Residue replacements in a nanobody directed at YwnH

The target is the putative phosphinothricin acetyltransferase YwnH from Neisseriaceae: MILSLATREELPEIVSIYNSTVASRQVTADLQPVTVAQREAWFQAHQRKNRPLYVLKDVSGCVIAWSSFSDYYPRAAYDRTAEISIYVHEQQRGKGLGRLVLTQMLERAPQLGIHKITAVIFAHNQPSLSLFEQFGFEQWGFLPQVCEWDNVLADIIILGKTV

The starting binder is a nanobody, numbered sequentially along its chain: QVQLVESGGALVQPGGSLRLSCAASGFTLKNYYTRWYRQAPGKEREWVAGMVKNGAYISYEDSVKGRFTISRDDARNTVYLQMNSLKPEDTAVYYCNVLGPGSYWGQGTQVTVSS

The predicted pose of the binder on its target:
Amino acid sequence: MILSLATREELPEIVSIYNSTVASRQVTADLQPVTVAQREAWFQAHQRKNRPLYVLKDVSGCVIAWSSFSDYYPRAAYDRTAEISIYVHEQQRGKGLGRLVLTQMLERAPQLGIHKITAVIFAHNQPSLSLFEQFGFEQWGFLPQVCEWDNVLADIIILGKTV
Amino acid sequence: QVQLVESGGALVQPGGSLRLSCAASGFTLKNYYTRWYRQAPGKEREWVAGMVKNGAYISYEDSVKGRFTISRDDARNTVYLQMNSLKPEDTAVYYCNVLGPGSYWGQGTQVTVSS
């Protein structure tokens, strides 16, 4: 299976996969599901050559995972540093798709002019931390208690890799 | 200084059980994320289990789910790994690790599962 560039027709499936992670409080700092309309500007921002949005599809054409390179910070000096996101359909977990996606993202990063990749992960998201650590990502930052919901204070780990 | 000391590794027959301990000094374990890793001969170190600071979330690598249990005794400042239904493929050096502003490791304890 090979990553392909996302089309607008696939955006609802991308949003659905993203929203499936919101309630768990394990993956995203968004506290409410997002709408497709709310993600339109985000979709357009990934039409840039060096900030792609990819999907992985099954044989039926259903989106089973997606991944993106986004701006780490929107200033010119950071142009060669991108933040990676990987999302796997909840029914597709445990099948090695996260490893497959991350492999292909790392292979493509140099061709996109990306020199540094960051991954911003809740410290309590142990499976995600483990996945990235297996690919040589290292802890570049620890942000204590920067996220808060329902009297919970959550820490953020910034993992990084040079490519 | 942070110090982590694993113990409890042994030679055991397939189907057996072991309880590993990781005693912490120099900090309070409940204020840190705790993880167990293992490294088999000739293989890379792999994550096995993790527990968040307040114990609210616990997660396991798929091959050990239902057989291994991570727990913590705050009064003893010690994290445990209960390993049941042990298989030869569980043979490894087991390491505990804490996560916070840095990442710290113990020295490891050997678990060998063989007839």

All structures and binding outcomes described here are computed predictions, not measurements.

With Y33→I/V52→I/L99→F/G100→S, the first variant likely ranks below the starting design, which remains the incumbent. The original residues contact target A123, H124, Q139, D155 and I157, whereas the variant cannot be placed reliably. Isoleucine cannot reproduce the hydrogen bond from binder Y33 to target D155, but any of the four replacements may contribute.

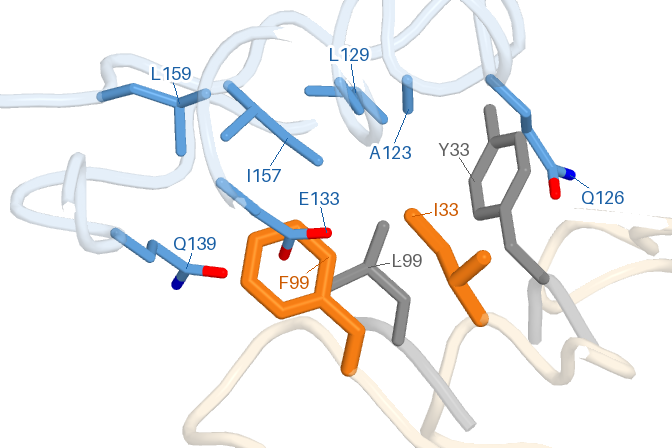
L99→F and Y33→I near target A123, Q126, L129 and I157, with old side chains gray, new ones orange and target residues blue. Here and below, any dashes link polar atoms that lie close in one sampled model; a bond that most other predictions lack is treated as absent in the text.

Predicted binding stays about level with V52→N in CDR2. Valine rests against target H124, while asparagine only grazes it. Binder Y57 picks up contact with that histidine, which may compensate. The incumbent stands.

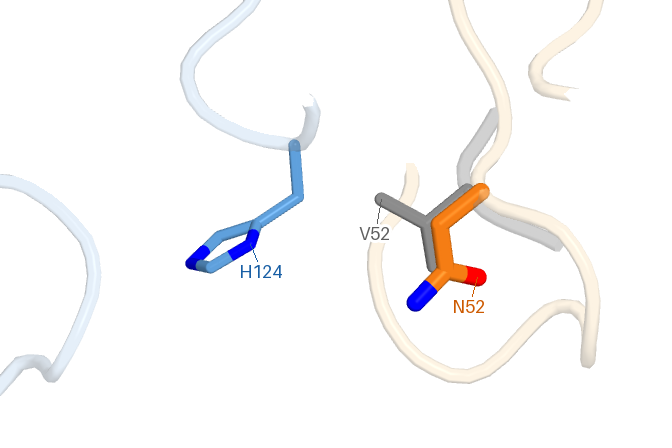
V52→N beside target H124.

The variant carrying P101→K in CDR3 is predicted to underperform the incumbent and is dropped. Proline lies against target F142, and with lysine no dependable binding mode emerges. The flexible lysine may cover this aromatic ring less well.

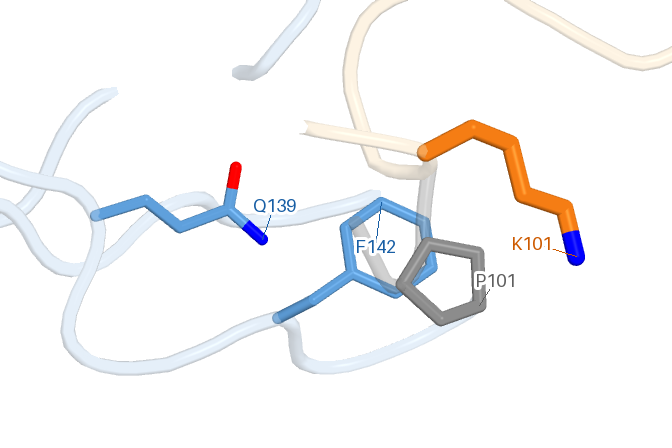
P101→K overlaid on the earlier design's pose, near target Q139 and F142.

With Y33→R in CDR1, the binder likely ranks far below the incumbent. Tyrosine packs against target A123, H124 and D155 and hydrogen-bonds to the aspartate. Arginine could in principle pair with that acid, yet the complex becomes uncertain, suggesting that charge cannot substitute for the phenol ring.

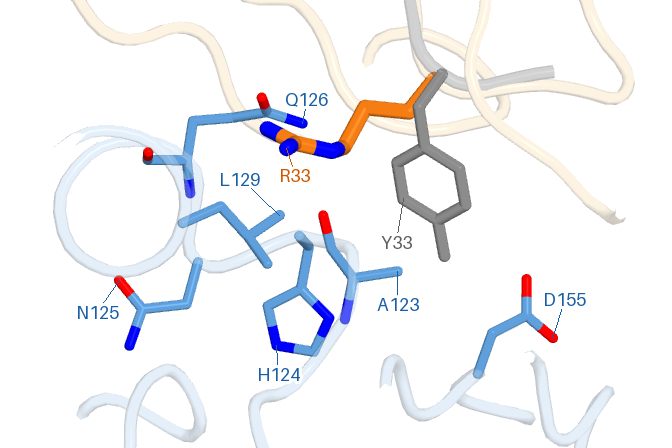
Y33→R overlaid on the earlier design's pose, near target A123, H124 and D155.

Expected binding drops sharply with Y33→S, and the binder again lacks a reliable placement. Serine retains a hydroxyl but is presumably too short to reach target D155 or cover A123 and H124. Binder Y33 stays.

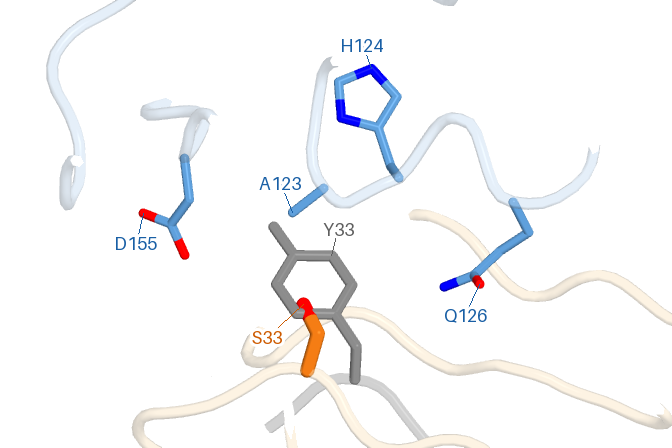
Y33→S near target A123, H124, Q126 and D155.

Carrying L99→Y in CDR3, the binder outperforms the incumbent in predicted binding and takes its place. Leucine contacts only target I157. Tyrosine keeps that contact, extends to target A123 and L129, and hydrogen-bonds to Q126 and the A123 backbone. A ring with a polar tip appears well matched to this partly hydrophobic, partly polar patch.

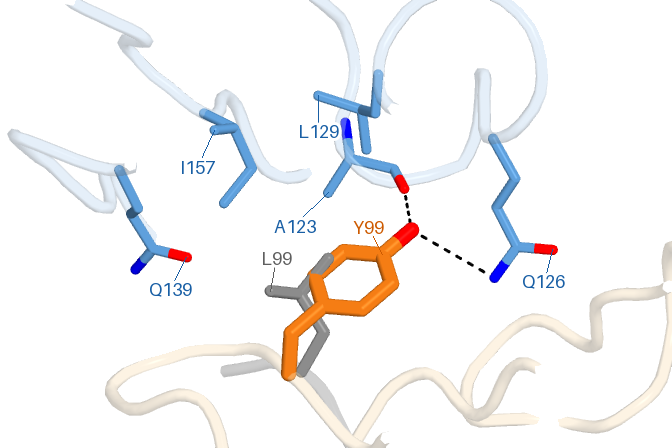
L99→Y among target A123, Q126, L129 and I157.

With G50→S in CDR2, the binder likely ranks above the incumbent, and the replacement is carried forward. Glycine scarcely reaches target Q126, whereas serine hydrogen-bonds to it. Binder R35 trades packing for a hydrogen bond to the same glutamine, binder Y99 loses its own bond there, and binder W47 leaves target S130. The gain may reflect this rearranged polar network.

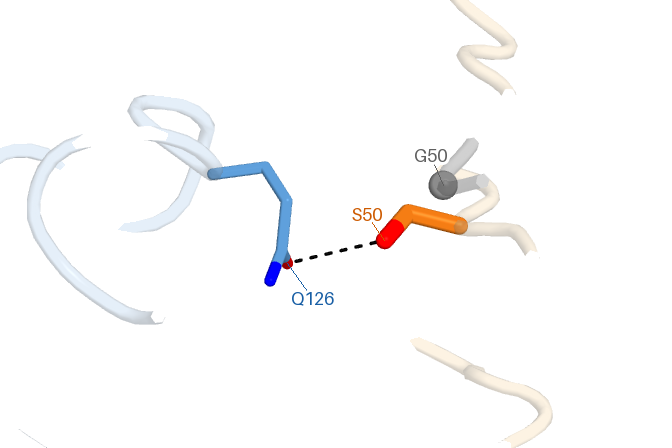
G50→S beside target Q126.

Modelled binding rises with S50→G/V52→N/S59→V/P101→R, making this variant the incumbent. The restored glycine gives up the serine's bond to target Q126, and binder N52 only brushes target H124. Binder V59 packs against target Q126 and P127, where serine made little contact, and binder R101 maintains contact with target F142. Binder W47 regains target S130, and both W47 and the T34 backbone now hydrogen-bond to target Q126 in place of binder R35. The added packing is a plausible benefit, but no single replacement can be credited.

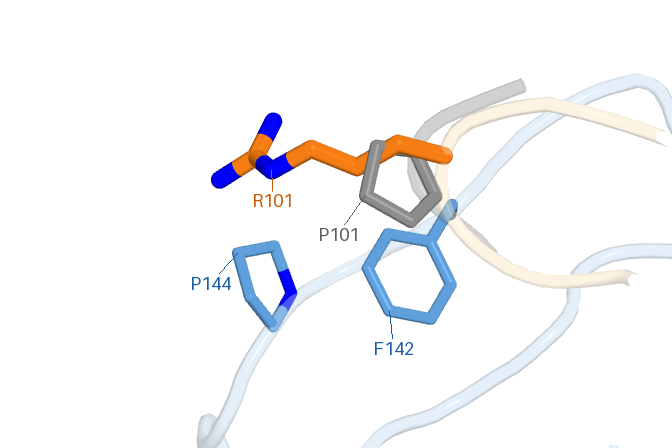
P101→R near target F142 and P144.

The variant bearing Y99→R is expected to bind less well than the incumbent and is set aside. Arginine still lies against target L129 and I157, and adds a salt bridge to E133 and a hydrogen bond to Q139. However, it loses target A123 and Q126, and the bonds from binder T34 and W47 to that glutamine disappear. The new polar contacts apparently do not repay these losses.

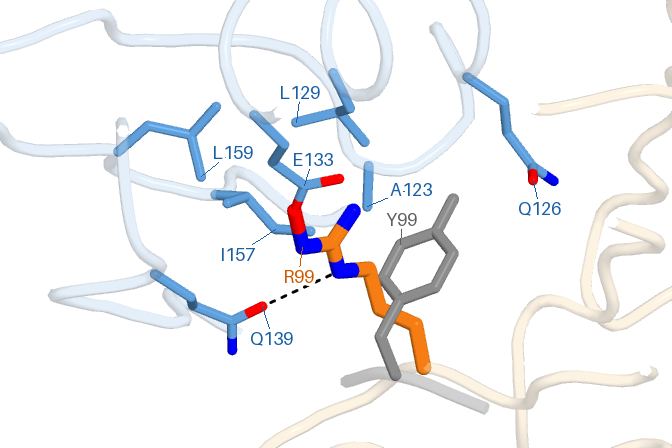
Y99→R among target A123, Q126, L129, E133, Q139 and I157.

With Y99→T, the binder likely ranks far below the incumbent. Of the tyrosine's target partners, only I157 remains, and binder T34 loses its backbone bond to target Q126. Threonine seems too small to span the patch, and tyrosine is retained.

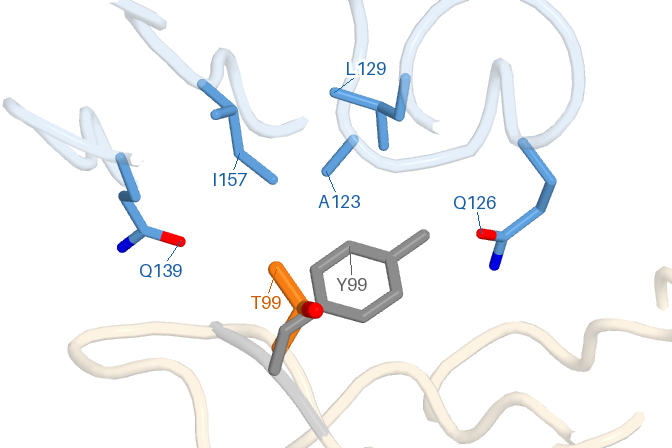
Y99→T among target A123, Q126, L129 and I157.

Computed binding holds roughly steady with G50→W, which is not adopted. The indole adds packing against target H124 and Q126. Binder R35 hydrogen-bonds to target Q126, binder E44 pairs with target R99, and binder S103 meets target Q139. Meanwhile, binder T34 and W47 lose their bonds to target Q126, and W47 leaves target S130, so gains and losses may cancel.

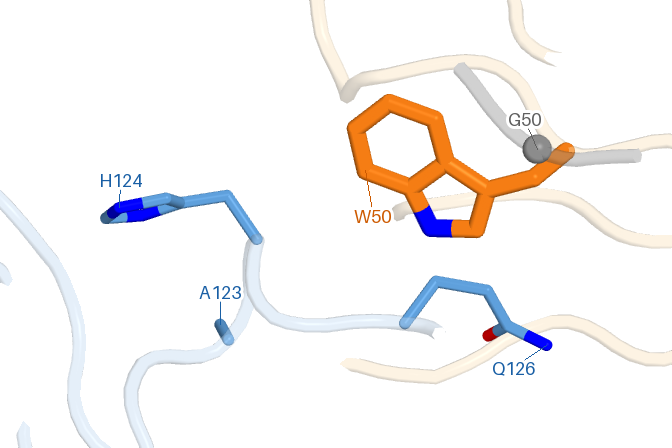
G50→W near target A123, H124 and Q126.

The variant carrying K30→S/N31→D in CDR1 is predicted to outperform the incumbent and succeeds it. Neither position makes lasting contact with the target before or after, and the only addition is between binder R101 and target P144. The pair makes the loop more negative, but the contacts do not clearly explain the gain.

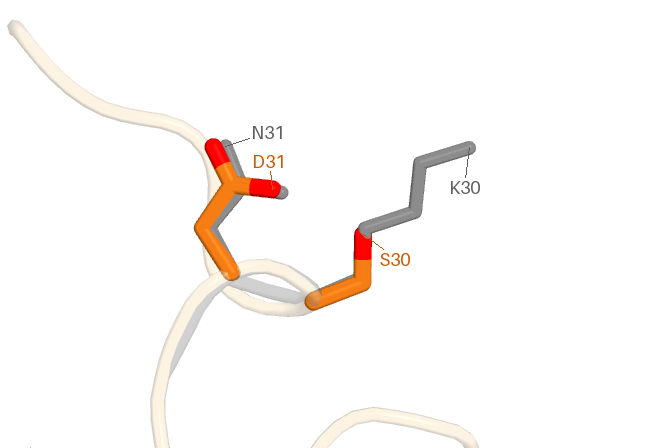
K30→S/N31→D, with no target residue close enough to draw.

With G50→E/N52→S/Y99→F/G100→P, the binder likely ranks far below the incumbent and has no trustworthy placement. Phenylalanine lacks the hydroxyl through which binder Y99 bonds to target A123 and Q126. Proline constrains the backbone and removes its amide hydrogen where binder G100 bonds to target Q139. Either could matter, as could the two CDR2 replacements, and none is kept.

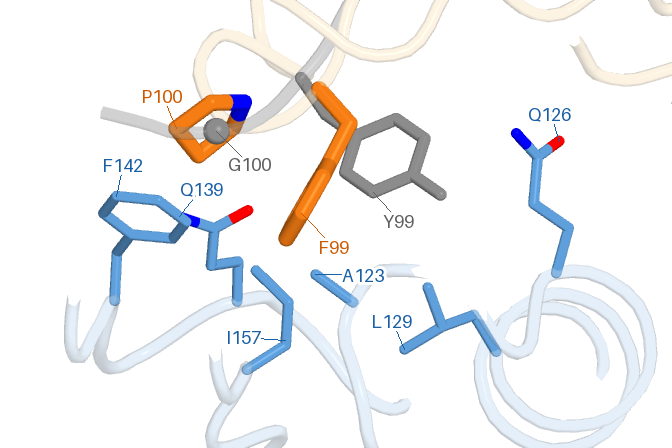
Y99→F and G100→P overlaid on the earlier design's pose, near target A123, Q126, Q139 and I157.

Predicted binding is essentially unchanged by Y57→F in CDR2, so the incumbent stands. The hydrogen bond to target Q26 disappears, but the ring still rests on that residue and also meets target H124. This hydroxyl appears dispensable.

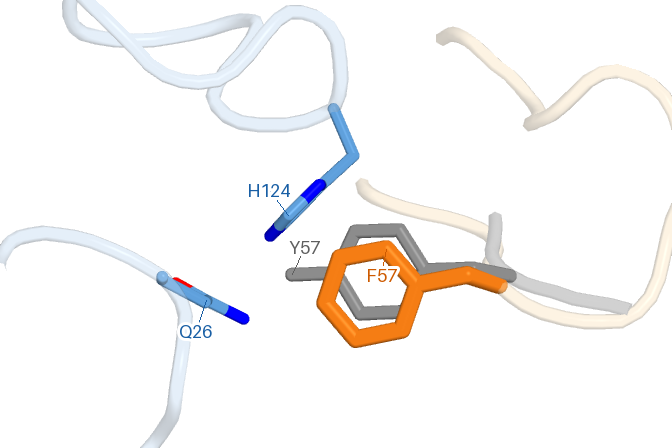
Y57→F near target Q26 and H124.

Bearing A56→S in CDR2, the binder about matches the incumbent in modelled binding. Neither residue engages the target steadily. Binder R101 loses its contact with target P144, which suggests that this contact contributes little. Alanine stays.

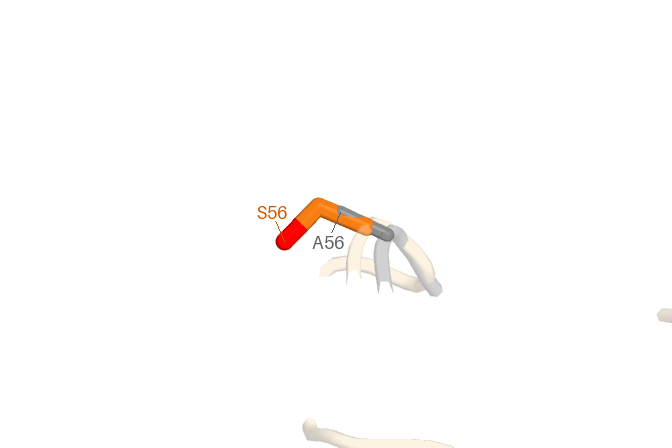
A56→S, with no target residue within drawing range.

With N54→D/A56→S, the binder likely ranks alongside the incumbent, which is retained. Both positions lack persistent target contacts before and after, which may explain why the added charge and hydroxyl are tolerated.

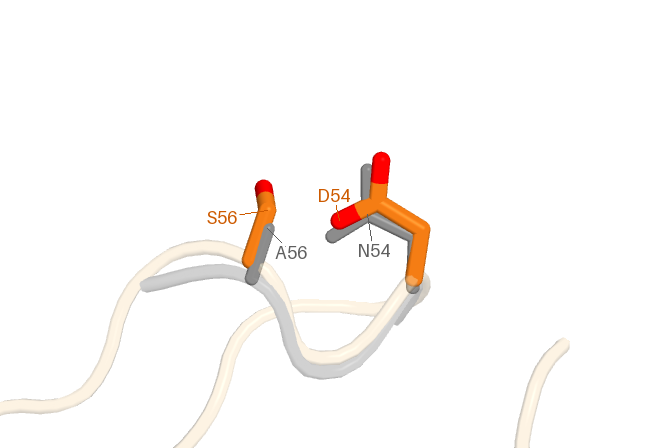
N54→D/A56→S, with no target residue near enough to show.

Expected binding falls steeply with Y33→M/R35→F/Y57→T/R101→L, and no reliable complex is obtained. The replacements remove the groups that hydrogen-bond to target D155 and Q26 and form the salt bridge with E133, and they alter the side chain on target F142 and P144. Losing several polar anchors is a plausible cause, although their shares cannot be separated.

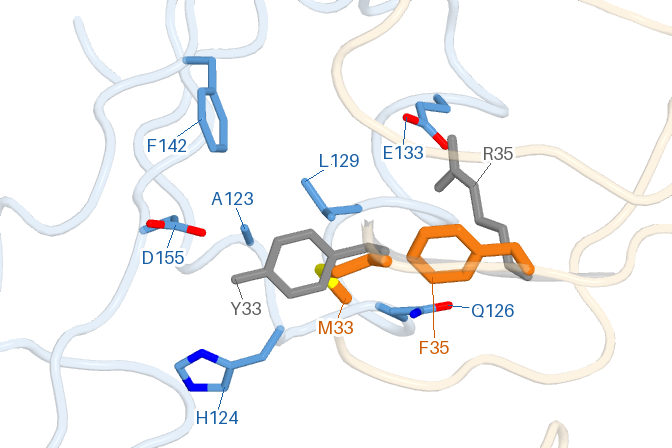
Y33→M and R35→F overlaid on the earlier design's pose, near target H124, Q126, E133 and D155.

The best design overall carries K30→S/N31→D/V52→N/S59→V/L99→Y/P101→R. It is predicted to bind far better than the starting design, and its interface is modelled with confidence.

Its sequence is: QVQLVESGGALVQPGGSLRLSCAASGFTLSDYYTRWYRQAPGKEREWVAGMNKNGAYIVYEDSVKGRFTISRDDARNTVYLQMNSLKPEDTAVYYCNVYGRGSYWGQGTQVTVSS

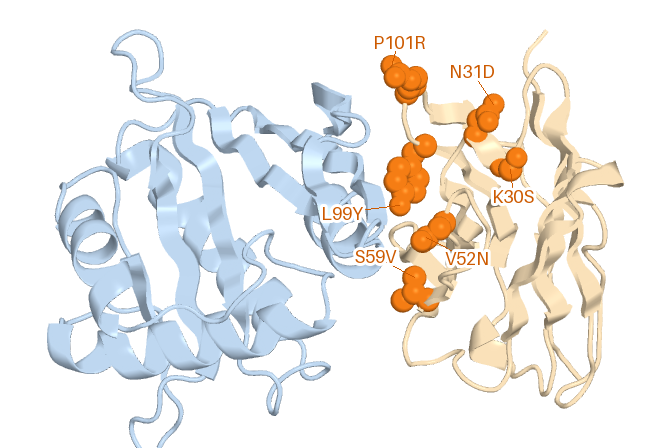
The final complex, with the target pale blue, the binder pale orange and side chains that differ from the start as orange spheres.

The predictions favor a binder built around two tyrosines, each combining ring packing with hydrogen bonding. Binder Y33 covers target A123 and H124 and bonds to D155, while binder Y99 spans target A123, Q126, L129 and I157. Around them, binder R35 and Y37 engage target E133, binder K53 pairs with target D155, and the backbone of binder G100 bonds to target Q139, although none of these supporting residues is tested alone.

Target Q126 accepts several arrangements of partners. The best design surrounds it with the binder's T34 backbone, R35, W47, Y99 and a small hydrophobic valine at 59. Binder position 50 accommodates glycine or tryptophan, and serine helps in an earlier background. Proline or arginine at binder 101 covers target F142, and either tyrosine or phenylalanine serves at binder 57. The binder's S30/D31 pair is favored without an evident contact, while positions 52, 54 and 56 tolerate modest polar replacements. The predictions argue against arginine or serine at binder 33, arginine or threonine at 99, lysine at 101, and combinations that remove several polar anchors at once.